User: The target is methylphosphotriester-DNA alkyltransferase from Bacillales: MNVEFFQSIQEVEAAGYRACKRCQPEIECSPQTQLIQQVTSFIINAYKQKVTLQDMADHVGISPFYLERLFKQVKAETPRAYLEKIRIDKAAHLLKHTDYTSLEICYEAGFQSPSNFYKVFRRLKNCSPTEYRNL

The starting antibody Fv, numbered sequentially along each chain, is: VH: EVQLQQSGPELVKPGASVKISCKTSGYTFTLYSLYWVKQSLGKSLEWIGGNILLLGETTYKQFFKGKATLTVDKSSSTAYMELRSLTSEDSAVYYCARELRIGLSAMGFWGQGTSVTVSS VL: DIVMTQSQKFMSTSVGDRVSVTCKSSQNIYRNLAWYQQKPGQSPKALIYSASNRASGVPDHFTGSGSGTDFTLTISNVQSADLAEYFCQQYYDEVLTFGGGTKLEIK

Computed backbone of the complex, before any changes:
């Protein structure tokens, strides 16, 4: 049985009261963790689209400032940095499993510009997309 | 039901300190942010700061740093604001307010207000 | 700090009228805006959150609209009980700020 995702902050509040008995008792199932899990699930499903901090905040019904602070507290990174990691992981997968050009992969992974794609890819993978494909 | 009950009116001399309480009930205290708001006579509302209890953080508007100290007692579900070095400019009604929903910082529930009058 | 401006400090209207209270922010706050009603001698009461969502128990003749920098609270079919001051508030930023208020008078 997977942990049930909550659609609104009111559902998170209710789950806090009844305790997370559906979660394993020995695993922390805090309101903070459940909220961030909703955000990360949203990012994983929406990474190809133009996604802003406000879009993420709207999905879970909280303010952008609160989301930024909560996400940093739980994941030790920003929501934007997490999105970049998801996009780069997708790009890396496509480099190994398709013959798509680096330009096609850039847009398929959800980047809006090739220059940003190459910069972020090199930062996260320590090599160019072309180099990564040949490893 | 959510209730925020503030301590009673204060008449104080310049230079003194005052500590206002906000006792809460009807909800889980540690899940929601509590804010403090100042309203001088005939003037708008001014946010002082708050305890973001779910995150374990306290925030202040820059102007009120050094003037206000915001604390909580979790065992009694009570928030406190201490104002120090009072002047006539600190005379106002002070409200505590709880956020409407967890992480949504509209102020959905308000205390009745505490009047502070600083007179020489 | 994000500045919230309510350009009309006073508005006079009659029972049954439609009135609009405006609020402008100094930057894009998307829909992170609330409206409050404060009746004489009382605490503020939340009317609207997220620019257009009515808080629980708020009559449907209060309507919020707008996004970005321009926001409106519309009171349709004004009633004598609507005599109050109305404030907007942004919650986009860490520092929360209010508009200067608009006093609605019923003649």

Reply: All structures and binding outcomes discussed here are computed predictions, not measurements.

User: Compared with the starting baseline, does heavy-chain L55R with light-chain Y30F improve predicted binding?

Reply: No, predicted binding declines sharply. Heavy-chain L55 rests against target Y66 and L70 and makes a backbone hydrogen bond to Q73, while light-chain Y30 lies against target Q54. The variant has no reliable pose. Charged arginine may suit the Y66 and L70 patch poorly, but either substitution could be responsible.

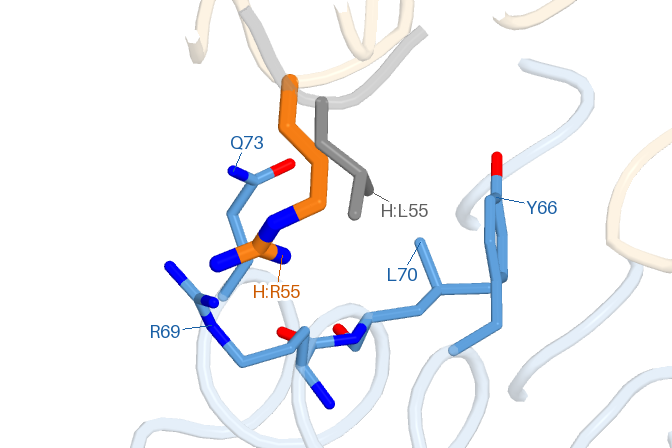
Heavy-chain L55R is laid onto the baseline pose near target Y66, R69, L70 and Q73, with the old side chain gray, the new one orange and the target blue. Each close-up shows one of several predicted models, with close polar atoms joined by dashes; the text goes by what most predictions agree on, which may be fewer bonds.

User: Does light-chain N32Y/E94A improve modelled binding, or is it a liability?

Reply: It's a major predicted liability. Light-chain N32 hydrogen-bonds to target Q54, and light-chain E94 leans on target F65. No dependable complex emerges, perhaps because tyrosine is too bulky for the asparagine's polar niche.

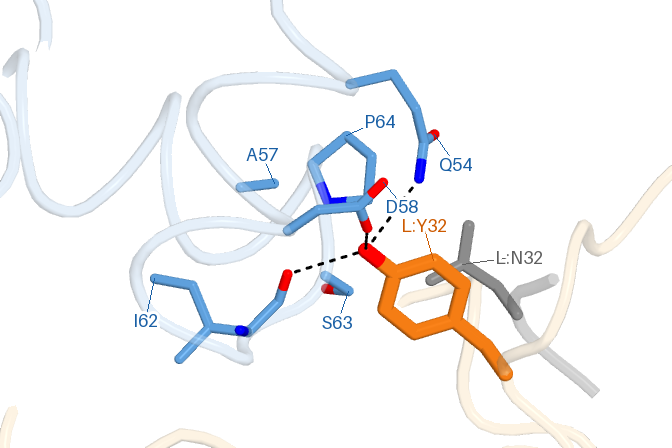
Light-chain N32Y is shown near target Q54, S63 and P64.

User: Is heavy-chain L104G with light-chain Y30H expected to bind less well than the baseline?

Reply: Yes, weaker binding is predicted. Heavy-chain position 104 goes from grazing target G61 to grazing S63 and Y66, and light-chain H30 still meets target Q54. Heavy-chain R101 and I102 even gain contact with target Q10, so the contacts don't explain the decline.

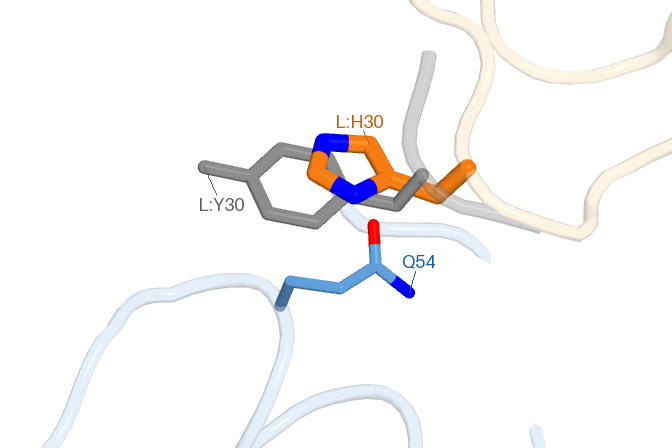
Light-chain Y30H is shown beside target Q54.

User: True or false: heavy-chain E57Q/G103T with light-chain Y92N changes predicted binding very little.

Reply: False; predicted binding deteriorates greatly, leaving no trustworthy pose. Neutral glutamine cannot keep the salt bridge from heavy-chain E57 to target R69. Threonine may crowd the backbone hydrogen bond between heavy-chain G103 and target S63, and light-chain Y92N removes a ring that sits on target P64. These effects cannot be separated.

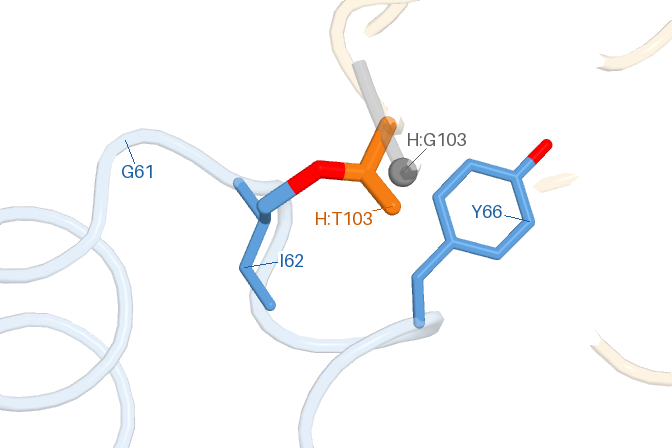
Heavy-chain G103T is shown near target G61, I62 and Y66.

User: Is heavy-chain Y27R/L31R/R101K predicted to bind better than the baseline?

Reply: No, predicted binding is on a par, so the baseline stays. Heavy-chain position 31 loses target P31, position 101 loses a faint touch on target G61, and position 27 still has no steady partner. New contacts from heavy-chain L54, L55 and E57 to target Y66, R69 and Q73, respectively, may compensate.

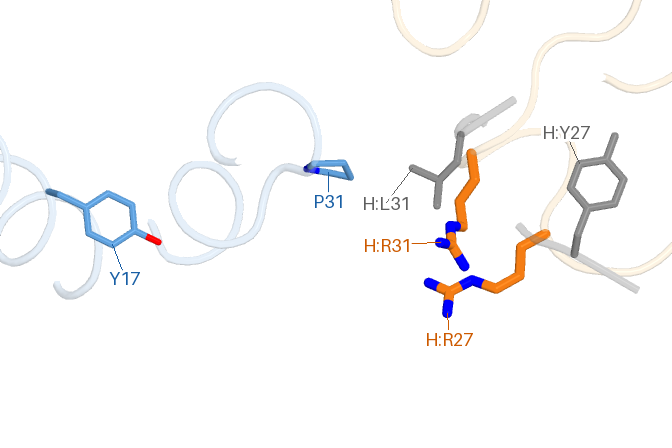
Heavy-chain Y27R/L31R is shown with target Y17 and P31.

User: Is heavy-chain T28S/G103P an improvement or a liability?

Reply: It's a severe predicted liability, with no settled pose. Heavy-chain T28 has no steady contact, whereas heavy-chain G103 bonds to the backbone of target S63. Proline restricts the backbone and lacks an amide hydrogen, making it the likelier cause.

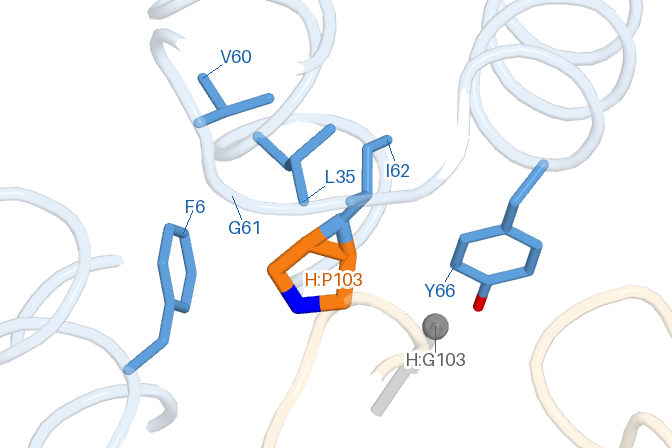
Heavy-chain G103P is shown near target G61, I62 and Y66.

User: Should heavy-chain Y27F/L55W/I102T be expected to bind less well?

Reply: Yes, far weaker binding is expected, and the variant cannot be placed reliably. Heavy-chain Y27 has no stable partner, and heavy-chain I102 only brushes target I62 and Y66. Suspicion falls on tryptophan, which may overfill leucine's place against target Y66 and L70.

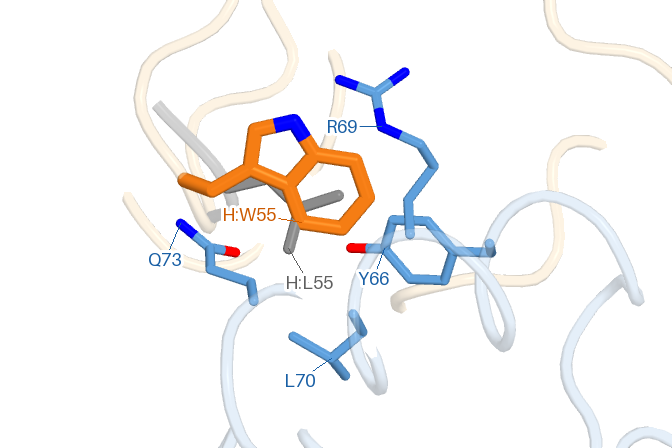
Heavy-chain L55W is shown with target Y66, R69, L70 and Q73.

User: True or false: heavy-chain L55W with light-chain Y30R/Y92F makes little difference.

Reply: False; computed binding falls steeply, again without a credible pose. The light-chain tyrosines lie against target Q54 and P64, so their replacement may matter. Still, every round replacing heavy-chain L55 so far fares badly, suggesting that its site prefers a compact hydrophobic residue.

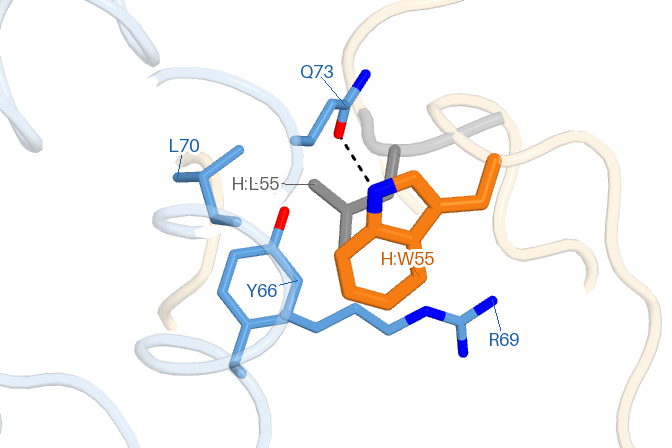
Heavy-chain L55W is shown in this variant near target Y66, R69, L70 and Q73.

User: Does heavy-chain L34I/I52L/E57D improve on the baseline?

Reply: Yes, predicted binding improves, and this becomes the baseline. Heavy-chain D57 keeps the salt bridge to target R69 with a shorter side chain, and heavy-chain L55 now also meets that arginine. Heavy-chain position 52 shifts its slight contact from target Y66 to F65, while heavy-chain position 34 still has no steady partner. A snugger fit around target R69 is plausible, but no substitution can be credited alone.

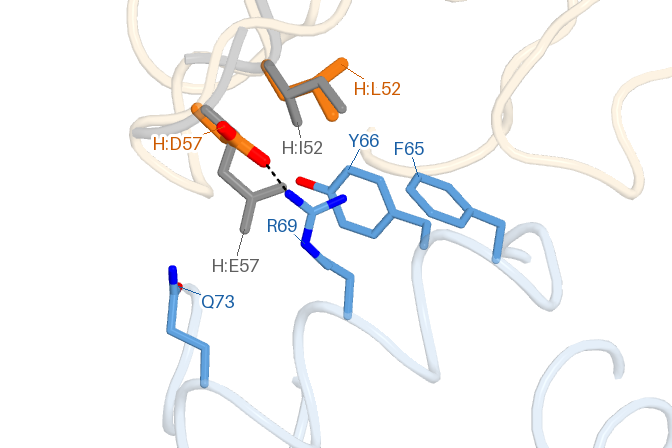
Heavy-chain I52L/E57D is shown with target F65, Y66, R69 and Q73.

User: Does heavy-chain L31V/L54N/I102L help, or is it a liability?

Reply: It's a predicted liability. Heavy-chain V31 retains target P31, heavy-chain N54 retains target Q32 and adds hydrogen bonds to Q32 and Y66, and heavy-chain position 102 trades target I9 for P31, L35 and Y66. Light-chain N32 loses target P64. Added hydrogen bonds need not help, possibly because burying a polar group costs its bonds to water.

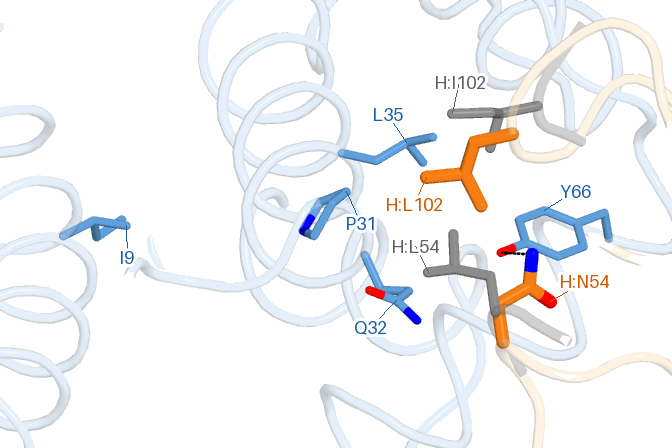
Heavy-chain L54N/I102L is shown with target I9, P31, Q32, L35 and Y66.

User: Would heavy-chain L52I/E99D be expected to bind less well?

Reply: Yes, weaker binding is expected. Heavy-chain position 52 moves from brushing target F65 to pressing on Y66, heavy-chain L55 gains target Q73, and heavy-chain position 99 has no steady contact either way. The contacts give no clear cause, though this round and the earlier gain with I52L both point toward leucine.

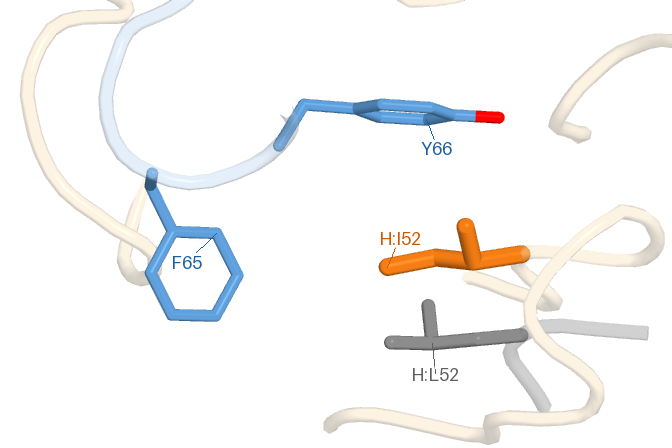
Heavy-chain L52I is shown beside target F65 and Y66.

User: True or false: heavy-chain L54R with light-chain N32D leaves predicted binding nearly unchanged.

Reply: False; modelled binding deteriorates badly, and no convincing pose remains. Heavy-chain L54 rests on target Q32, while light-chain N32 hydrogen-bonds to target Q54 and touches P64. Both substitutions put charge against uncharged partners, which may be costly.

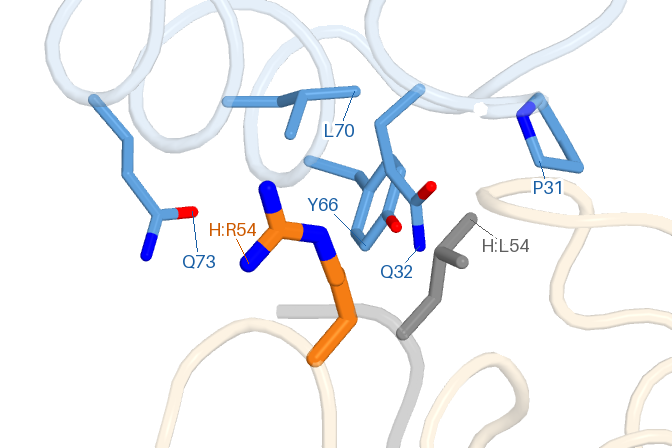
Heavy-chain L54R is shown near target P31, Q32 and Y66.

User: Is computed binding better with heavy-chain G56T and light-chain V95P?

Reply: Yes, predicted binding improves, and both join the baseline. Neither original residue has a steady contact, and only the threonine now skims the target, at Q73. Elsewhere, heavy-chain Y35 gains target F65, heavy-chain L52 meets target R69, and heavy-chain T59 hydrogen-bonds to that arginine, although heavy-chain L54 loses target Q32. Both new residues limit backbone freedom, so they may act by shaping the loops.

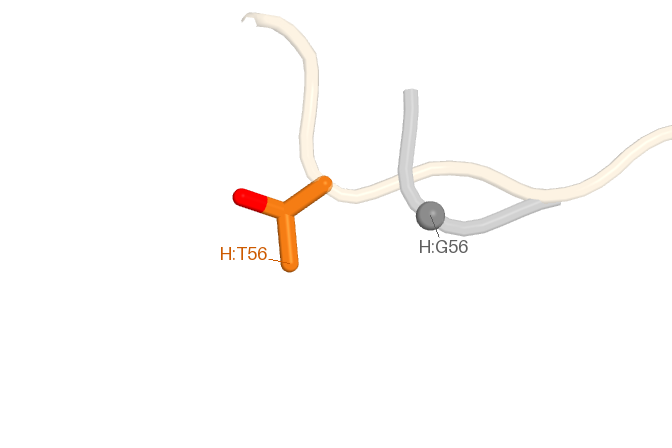
Heavy-chain G56T is shown with no target residue close enough to draw.

User: Does heavy-chain T58S/S105I help or hurt?

Reply: It hurts predicted binding. Heavy-chain position 58 grazes target R69 either way. Heavy-chain I105 keeps target F65 and adds Y66, but lacks the serine hydroxyl that bonds to target S63. Heavy-chain G103 also loses a bond to target S63, and heavy-chain Y35 loses target F65. These losses probably outweigh new contacts from heavy-chain L54 and L55 to target Q32 and Q73.

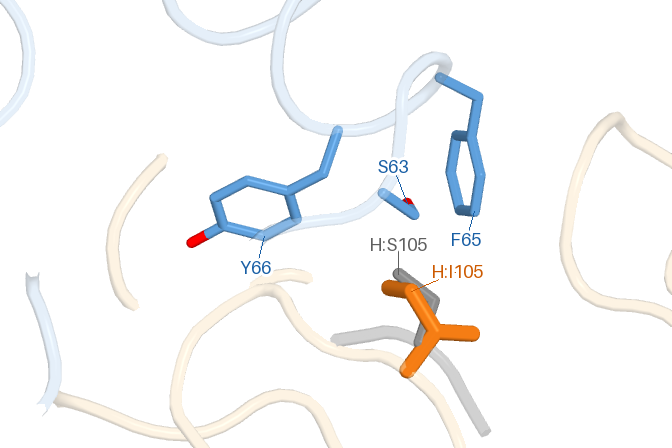
Heavy-chain S105I is shown with target S63, F65 and Y66.

User: Is weaker binding expected from heavy-chain E99D with light-chain E94A?

Reply: No, better binding is expected, and both are carried forward. Light-chain A94 keeps target F65 but gives up a salt bridge to R69. Heavy-chain T59 also loses its bond to that arginine, and heavy-chain position 99 stops brushing target Y66. In exchange, heavy-chain W47 reaches target F65 and heavy-chain L104 makes a backbone hydrogen bond to target S63. Smaller side chains may allow closer seating. Each substitution also appears in an earlier losing variant, so context seems to matter.

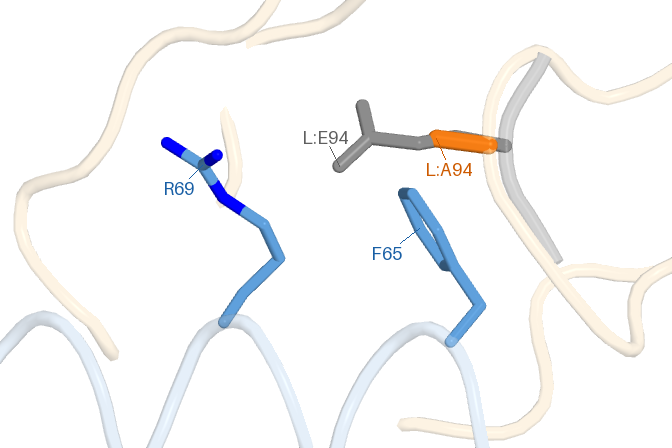
Light-chain E94A is shown beside target F65 and R69.

User: True or false: heavy-chain L55Y/T59W changes modelled binding very little.

Reply: False; predicted binding drops sharply, with no reliable pose. Heavy-chain L55 nestles among target Q32, Y66, R69 and L70, while heavy-chain T59 lightly touches target F65 and R69. Large aromatic rings may not fit at one or both sites.

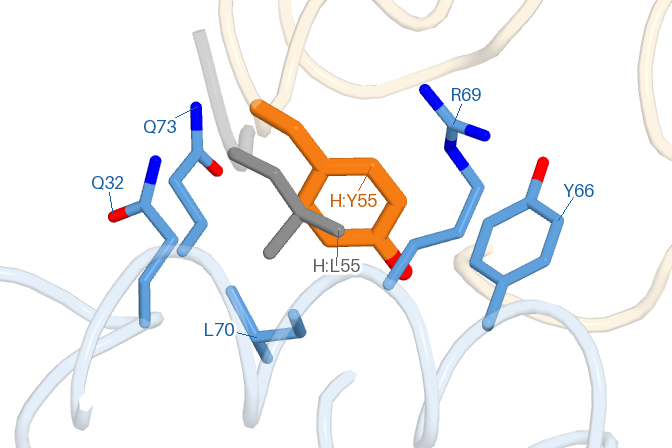
Heavy-chain L55Y is shown with target Q32, Y66, R69, L70 and Q73.

User: Which design is best overall?

Reply: The one carrying heavy-chain L34I/I52L/G56T/E57D/E99D and light-chain E94A/V95P. It is predicted to bind far better than the start, with a confidently modelled interface: VH: EVQLQQSGPELVKPGASVKISCKTSGYTFTLYSIYWVKQSLGKSLEWIGGNLLLLTDTTYKQFFKGKATLTVDKSSSTAYMELRSLTSEDSAVYYCARDLRIGLSAMGFWGQGTSVTVSS VL: DIVMTQSQKFMSTSVGDRVSVTCKSSQNIYRNLAWYQQKPGQSPKALIYSASNRASGVPDHFTGSGSGTDFTLTISNVQSADLAEYFCQQYYDAPLTFGGGTKLEIK

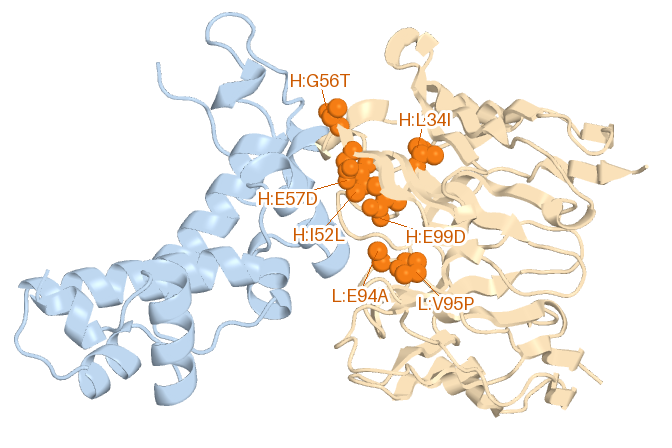
The final complex shows the target in pale blue, the binder in pale orange and side chains that differ from the start as orange spheres.

User: What does this target want from a binder?

Reply: The predictions favor hydrophobic and aromatic side chains around target F65, supplied by heavy-chain Y35, W47 and L52 and light-chain A94 and L96. They favor leucine at heavy-chain 55 against target Y66 and L70, and a short acid at heavy-chain 57 for target R69. Target S63 suits small hydrogen-bonding partners, heavy-chain G103 and S105, while target Q54 and P64 suit neutral light-chain N32 flanked by Y30 and Y92. Heavy-chain T28, L31, Y32, R101 and I102 cover the target helix from I9 to E13.

The predictions disfavor variants with large rings or charge at heavy-chain 55, replacements for heavy-chain G103 or S105, polar residues at heavy-chain 54, and bulk or charge at light-chain 32. Because substitutions always come in groups, these individual preferences remain inferences.